Mutating a nanobody against a DUF7344 domain-containing protein

The target is a DUF7344 domain-containing protein from Haladaptataceae.

Target sequence: MKTPNDQQTLSPDTVFDVLRNPRRQFVLAYLRQQNHPVTLTELARQTTAWEADVPVSEVDEESMKPVYTSLSHAQLPKLVDHGLLEYTSDDRRTVDTTGRMRILEADFDFTALVEPQRYYTE

Starting nanobody, numbered sequentially rather than by an antibody scheme: EVQLVESGGGLVQPGGSLRLSCTASGMISPILFMGWYRQAPGNQRELAATISRNGSTIYADSVKGRFTISRDKNTVYLQMNSLKPEDTAVYYCHLVSYESFDSHLDYWGQGTQVTVSS

Modelled complex:
């Protein structure tokens, strides 16, 4: 997978489009804290734990399936197409951040994570 | 039903300032972003500035250093300083709300005219 212009900043419209989806926000926030490539399965587990507000050790495999599907078919391809992530394995089951991801962090000082349970219970 | 009420537009000379405001009412879901798009005659609508729930901001390159976006609860403000003729546009309040982990909803205001001319 190839991204055009890895060294250029993303347009503000692209940044906003990427960050509007809460699942993508969490994925980016999680991956920037890692110093190594992450498997899609681990990413799905972490995302599921975040969405359900449970420890990762308590993630239900059935609840993980739709998250894995969303990441695999929609969210990761979009992030890779914008050059924020790259697949680090031929089977597309491992991802890592890119230099463009670091540029995004400079233009957007923190992640606007949303915890829906907290919003609805206030 | 969500409604966005905008104010603060008008006519100003180059170098002048204006402050736009937009208040959201009828919100049931969390607001993820509030901000402003603008559209000059003959051009496509473009993002000017937006601010996330946690206070993180995104600015178009053309307004950085001159515009400041801020938010107080359900009201967003755009302080526009050092205005130039090229800032002349209709400014639309834009709100992104949570719908689900994998989706969001967009809401738009009616627009307010900003005209910068000598």
């Amino acid at each position: 997978m190839k991204t055009p212009n890895d060294q250029q900043t993303l347009s503000p419209d692209t940044v906003f489009d990427v960050l509007r989806n809460p699942r993508r926000q969490f994925v980016l926030a999680y991956l920037r804290q890692q110093n190594h490539p992450v498997t899609l399965t681990e990413l799905a587990r972490q995302t599921t734990a975040w969405e359900a507000d449970v420890p990762v050790s308590e993630v239900d495999e059935e609840s993980m399936k739709p998250v894995y599907t969303s990441l695999s078919h929609a969210q990761l391809p979009k992030l890779v197409d914008h050059g924020l992530l790259e697949y680090t394995s031929d089977d597309r089951r491992t991802v890592d951040t890119t230099g463009r991801m670091r540029i995004l962090e400079a233009d957007f000082d923190f992640t606007a994570l949303v915890e829906p349970q907290r919003y609805y219970t206030e | 039903e969500v409604q966005l009420v905008e104010s603060g537009g008008g006519l100003v000379q180059p170098g002048g300032s204006l402050r736009l405001s937009c208040t959201a009412s009828g919100m049931i879901s969390p607001i993820l972003f509030m901000g402003w798009y603008r559209q000059a005659p003959g051009n496509q609508r473009e993002l000017a500035a937006t601010i996330s729930r946690n206070g993180s901001t995104i600015y178009a390159d053309s307004v950085k250093g001159r515009f400041t976006i801020s938010r107080d609860k359900n009201t967003v403000y755009l302080q526009m300083n050092s205005l130039k003729p090229e800032d002349t546009a209709v400014y639309y309040c834009h709100l992104v709300s949570y719908e689900s982990f994998d989706s969001h909803l967009d809401y738009w205001g009616q627009g307010t005219q900003v005209t910068v001319s000598s």

All structures and effects described here are computed, not measured in an experiment.

The first mutant, L32E/S56R/Y98A, changes one residue in each of the binder's three CDR loops. The starting design cannot be placed reliably on the target, so the old residues have no assignable contacts. Grafting these mutations onto it loosens its predicted grip. The mutant cannot be placed either, leaving no structural explanation, and the starting design remains the template.

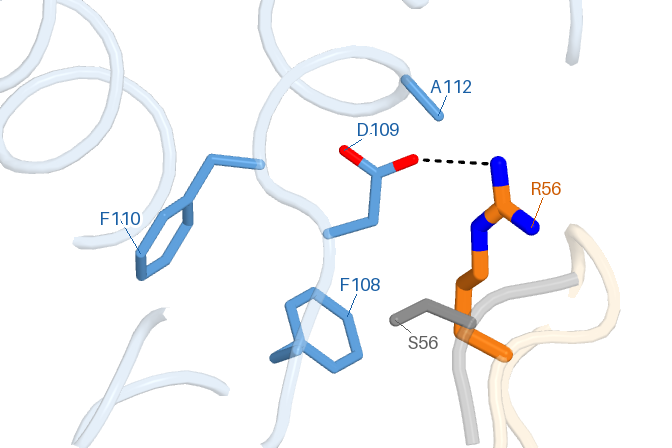
S56R near target F108, D109, F110 and A112, with the old side chain gray, the new one orange and target residues blue. Here and below, any dashes link polar atoms that lie close in one sampled model; some don't hold up in repeat predictions, and the text doesn't count them.

H104E replaces a CDR3 histidine, again with no defined partner, by an acid. If the binder takes on H104E, its engagement with the target is expected to be greatly enhanced. A well-defined complex appears, in which E104 lies against target R20, forms a salt bridge with it and hydrogen-bonds to target N21. Pairing a carboxylate with that arginine probably anchors the loop. This mutant becomes the template.

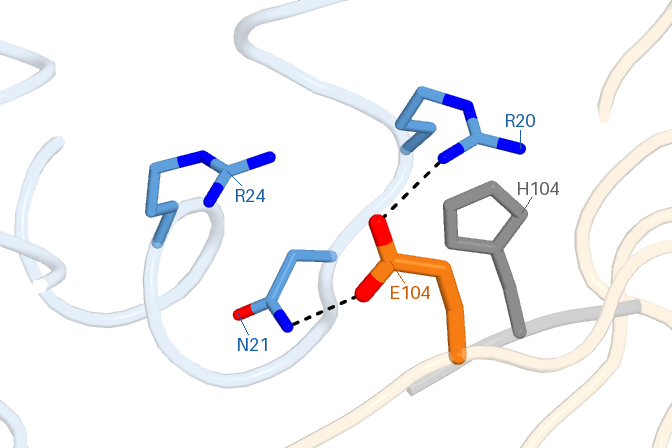
H104E beside target R20, N21 and R24.

V96R/D102Y alters two more CDR3 residues. V96 rests on target F16 and R20, while D102 makes a salt bridge to target R23 and a hydrogen bond to target S70. The double mutation compromises predicted affinity and is dropped. The binder adopts a different pose, with R96 hydrogen-bonding to target Q117 and Y120, and Y102 against target F108. Adding a positive charge and removing a negative one may both suit these target arginines poorly.

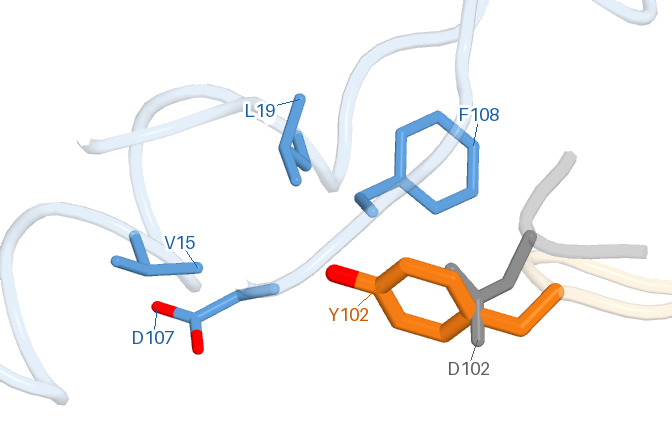
D102Y with target V15, L19, D107 and F108, the old binder laid onto the new pose.

I28T changes a CDR1 residue that makes no consistent contact with the target. The calculation suggests essentially unchanged binding, so I28 stays. Threonine finds no partner either, and the loss of a contact between binder D61 and target P12 appears to cost little.

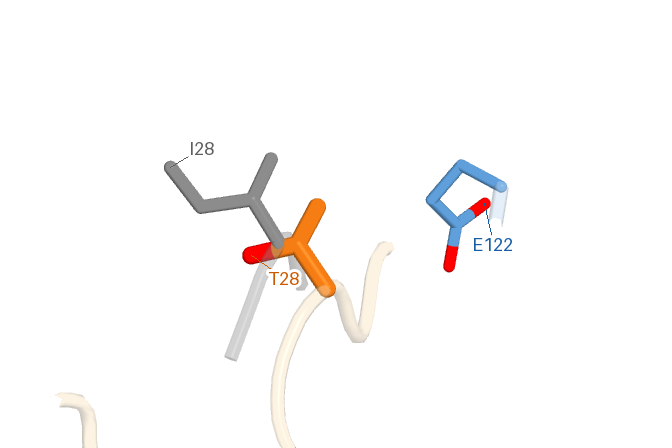
I28T with target E122.

In P30F/N54Q, the CDR1 proline being replaced only grazes target Y120, and the CDR2 asparagine sits against target A112. The pair is predicted to leave the binder holding about as tightly, and the template is unchanged. F30 meets target Y119 and Q54 reaches target A112 and L113. In CDR3, the binder gains contacts with target N21 while F101 leaves target P22, so gains and losses may cancel.

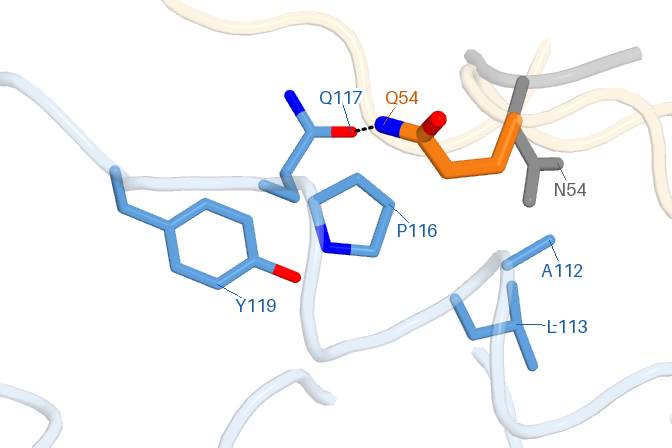
N54Q among target A112, L113, P116, Q117 and Y119.

S29R/R53S/F101Y changes two residues without steady partners, S29 in CDR1 and R53 in CDR2, and a CDR3 ring nestled against target P22, W50 and E51. Modelled binding roughly holds, and the mutations are not kept. Y101 retains the ring's contacts, adds target P116 and hydrogen-bonds to the backbone of target Q117. S53 bonds to the backbone of target L113, and R29 brushes target Y119 and Y120. Binder E104 loses its close packing with target R20, which may offset these additions.

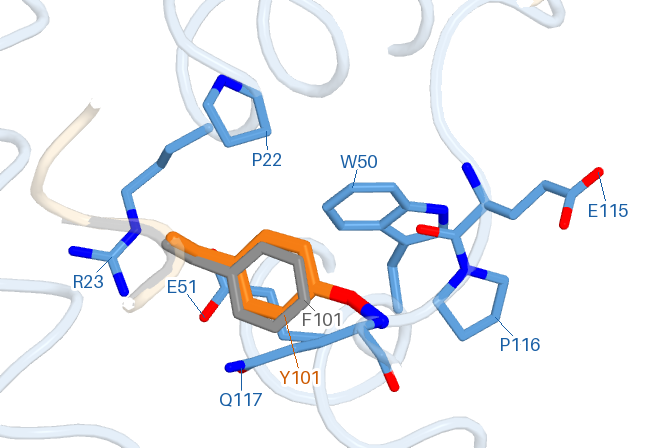
F101Y with target P22, W50, E51, P116 and Q117.

P30D/E104H replaces the proline near target Y120 and the glutamate paired with target R20 and N21. Grafting both onto the template greatly loosens its predicted grip, so neither is kept. H104 still touches and hydrogen-bonds to target R20 but makes no salt bridge, and D30 bonds to the backbone of target Q117. Binder L47 and I58 come off target F16, and binder D61 off target P12. Given the effect of H104E alone, the lost charge pair is the likeliest cause.

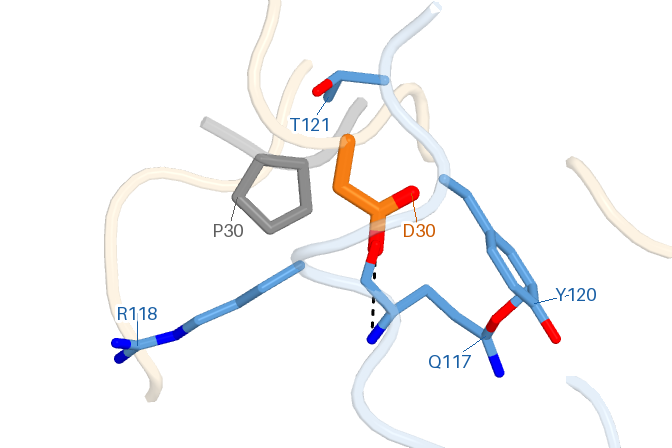
P30D near target Q117, R118, Y120 and T121.

S103G removes a CDR3 side chain that only skims target N21. If the binder takes it on, engagement is expected to be preserved, and the template stays as it is. Glycine makes no lasting contact. Binder E104 settles against target N21, while V96 and D102 lose packing with target F16 and R23 respectively. The serine itself seems to contribute little.

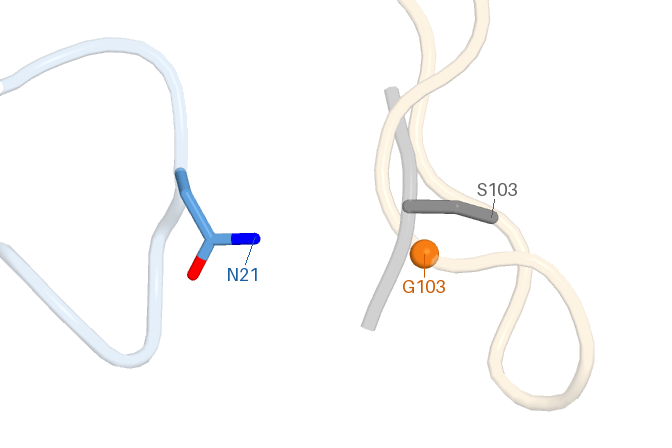
S103G beside target N21.

F33Q/R53F/Y98S spans all three loops. F33 in CDR1 lies on target F16, L19 and R20, R53 has no regular partner, and Y98 in CDR3 covers target P22. The triple mutation severely compromises predicted affinity and is discarded. No reliable complex remains. Exchanging two interface rings for smaller polar groups plausibly removes needed nonpolar surface, though the three effects cannot be separated.

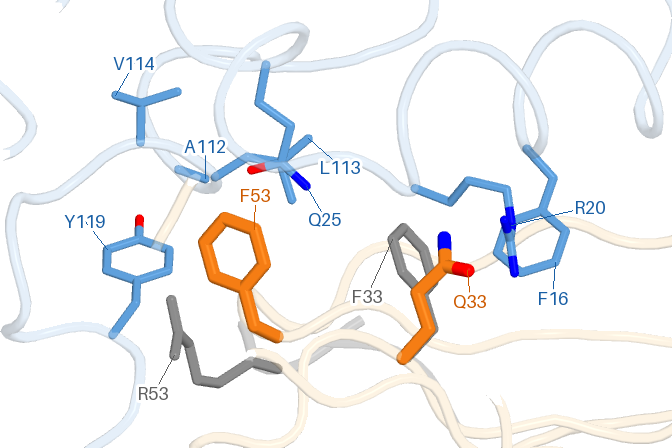
R53F and F33Q with target F16, R20, A112, L113 and Y119, the mutant laid onto the earlier design's pose.

N54S/S56G/F101Y shortens two CDR2 residues, which touch target A112 and F108 respectively, and adds a hydroxyl to the ring on target P22, W50 and E51. The calculation suggests better binding, and this becomes the template. The pose shifts, with G56 making a main-chain hydrogen bond to the backbone of target A112 and S54 lightly touching target A112 and E115. Binder S52 also bonds to that backbone, and both it and binder I58 gain contact with target L113. Y101 keeps the same neighbours. The smaller side chains may let CDR2 approach more closely, but no single mutation can take the credit.

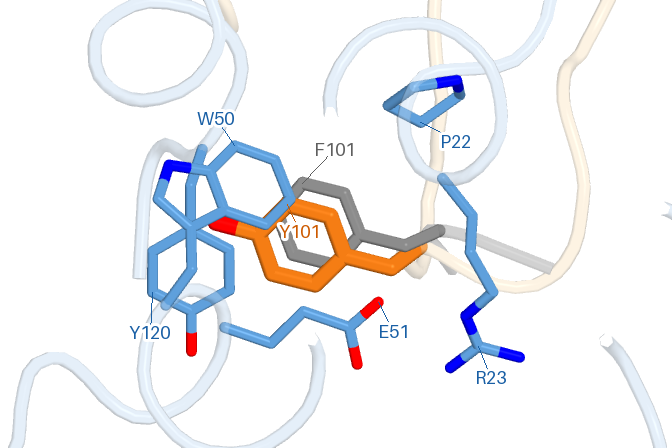
F101Y among target P22, R23, W50, E51 and Y120.

G55P/I58V acts on CDR2, where G55 grazes target A112 and I58 sits in a hydrophobic patch of target P12, V15, F16 and L113. The pair is predicted to leave the binder holding far less tightly, and is dropped. The mutant has no dependable placement. Proline may forbid a backbone shape that glycine allows, while valine offers the patch less surface.

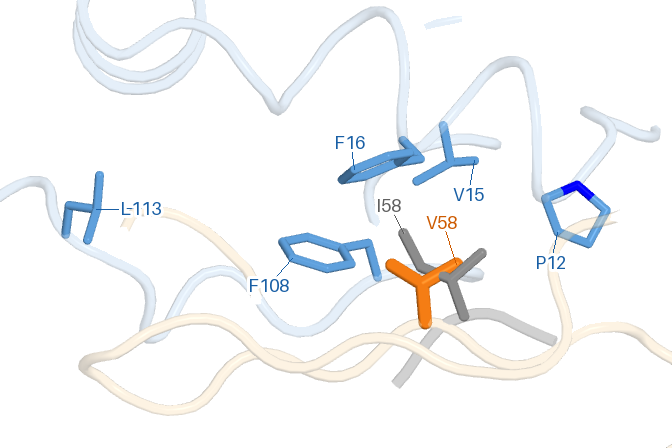
I58V with target P12, V15, F16, F108 and L113.

I58V/Y101F/D102L trims the same isoleucine, takes the hydroxyl off the ring beside target P22, W50 and E51, and replaces the acid bound to target R23 and S70. Modelled binding worsens, so the template stands. V58 keeps target P12 and L113 but no longer reaches V15 or F16, and binder F101 and L102 merely brush target R23. Thinner packing and the missing salt bridge could both contribute.

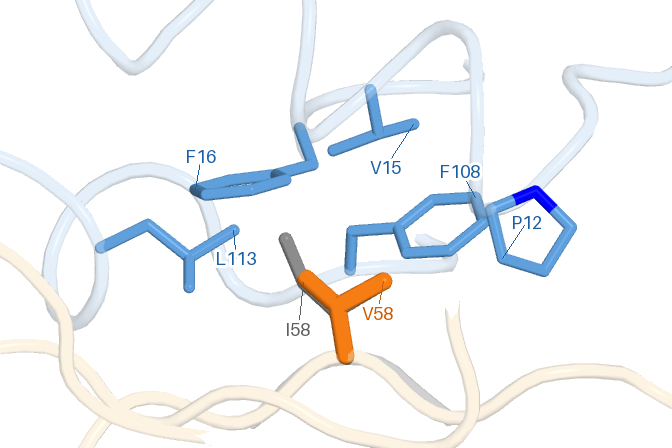
I58V beside target P12, V15, F16, F108 and L113.

R53S, on its own, shortens a CDR2 arginine that has only a glancing contact with target E115. Grafting it onto the template greatly loosens the predicted grip, and R53 stays. Serine finds no steady partner, binder G56 loses its bond to target A112, and binder I58 leaves target L113. The arginine's own contact does not explain so large an effect. Since R53S is tolerated alongside S29R/F101Y on the earlier template, arginine may matter specifically for the shifted CDR2 arrangement.

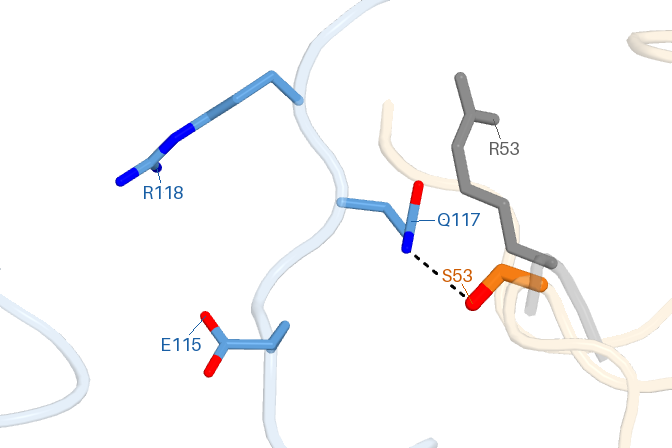
R53S near target E115, Q117 and R118.

Y98F/D102N/E104R changes the tyrosine on target P22 and both CDR3 acids that pair with target R23 and R20. If the binder takes these on, engagement is expected to be severely impaired, and none is kept. In a different pose, F98 lies on target V15, F16, L19 and F108, N102 skims target F16 and R20, and R104 forms a salt bridge with target D13. Neutralizing one acid and reversing the other probably spoils the loop's match to the target arginines.

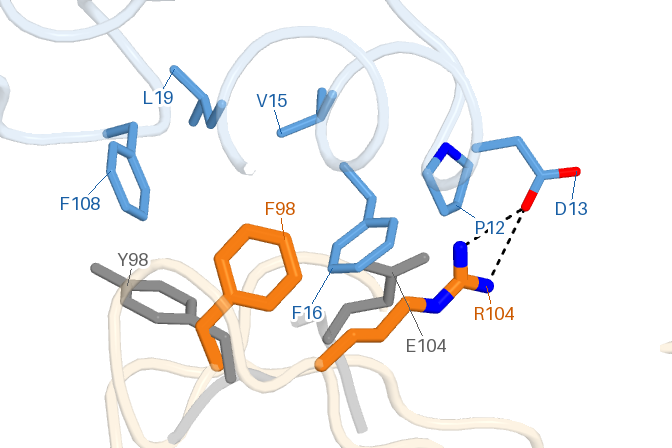
E104R and Y98F with target P12, D13, V15, F16, L19 and F108, the old binder laid onto the new pose.

S52N/S97G replaces two serines. S52 in CDR2 bonds to the backbone of target A112 and touches target L113, whereas S97 in CDR3 has no consistent contact. The double mutation boosts predicted affinity and becomes the template. N52 hydrogen-bonds to target E115 and to the backbones of target A112 and L113. Binder R53 gains bonds to target E115 and Y119, and binder L32 meets target Y120, although G56 loses its bond to target A112 and F33 leaves target L19. The longer amide plausibly supports a richer polar network. G97 makes no steady contact but could help through loop shape.

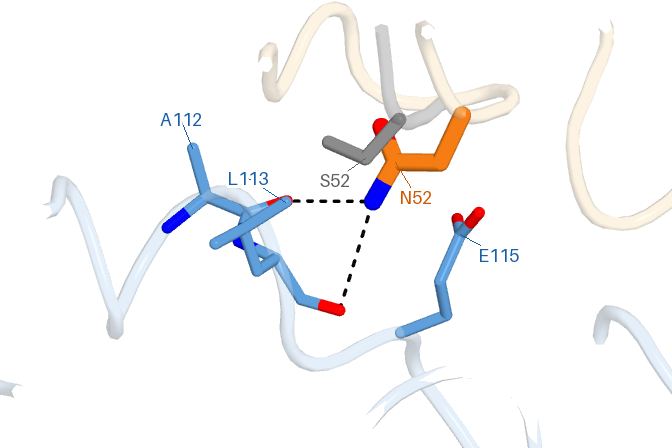
S52N with target A112, L113 and E115.

V96T swaps a methyl for a hydroxyl in the CDR3 valine resting on target F16 and R20. The calculation suggests poorer binding, so V96 stays. T96 still touches target F16 and now hydrogen-bonds to target R20, but binder F33 loses that arginine, and binder L32 moves onto it from target P22 and Y120. The new bond apparently does not repay the disturbed packing.

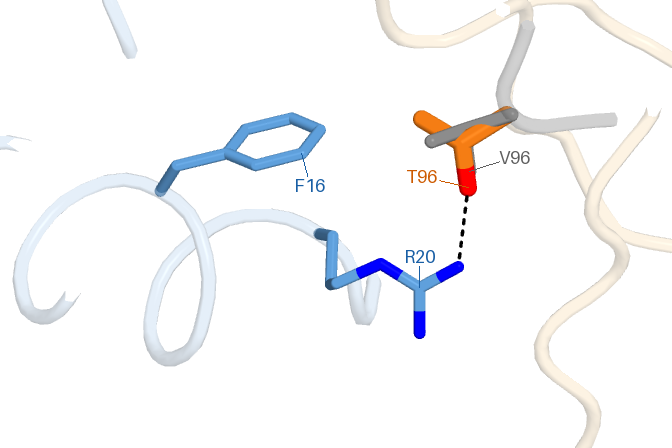
V96T beside target F16 and R20.

F33L/I58W shrinks the CDR1 residue on target F16, R20 and L113 and enlarges the CDR2 residue on target P12, V15, F16 and L113. The pair is predicted to leave the binder holding far less tightly, and is discarded. The complex is no longer well defined. Tryptophan may crowd the patch, leucine may underfill it, or both.

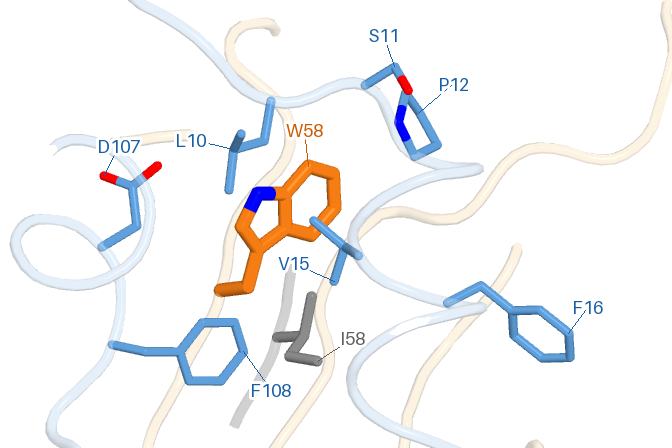
I58W among target P12, V15, F16 and F108.

The best design overall carries S52N/N54S/S56G/S97G/F101Y/H104E. It has a confidently modelled interface and is predicted to bind far better than the starting nanobody.

Its sequence: EVQLVESGGGLVQPGGSLRLSCTASGMISPILFMGWYRQAPGNQRELAATINRSGGTIYADSVKGRFTISRDKNTVYLQMNSLKPEDTAVYYCHLVGYESYDSELDYWGQGTQVTVSS

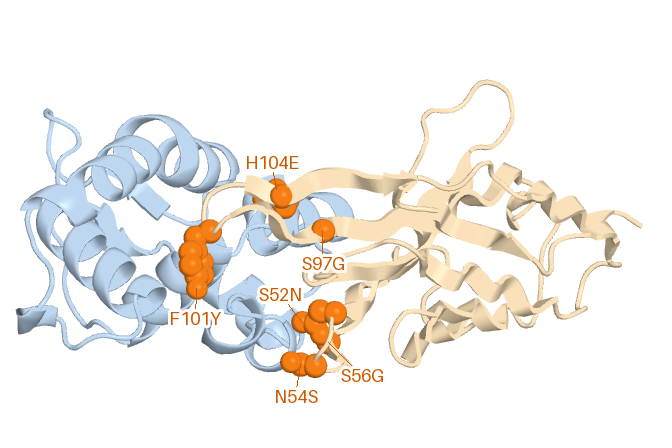
The whole final complex, with the target pale blue, the binder pale orange and side chains that differ from the start as orange spheres.

Against this target, the predictions favor an acidic CDR3 facing target R20 and R23. Glutamate at binder position 104 has the clearest support. Binder D106 also pairs with target R20, and binder D102 pairs with target R23 while hydrogen-bonding to target S70 and Q75. Aromatic residues flank these charges, with binder Y98 on target P22 and Y120, and binder Y101 on target W50, E51 and Y120.

They also favor closely fitted, largely nonpolar packing around target F16, supplied by binder F33, I58 and V96 together with Y37, L47, T50 and H94. Along target A112 to E115, the preferred CDR2 has a hydrogen-bonding asparagine at 52 and small residues at 54 and 56, though these arrive only in combinations. It retains R53, which ends up against target Y119 and in a salt bridge with target E122.

The predictions argue against making binder position 96 polar or shortening R53 to serine once CDR2 has shifted. They also disfavor combinations that remove the acids at 102 or 104, take the ring from 33 or 98, resize I58 or put proline at 55. Changes at binder positions 28 and 103 make little computed difference.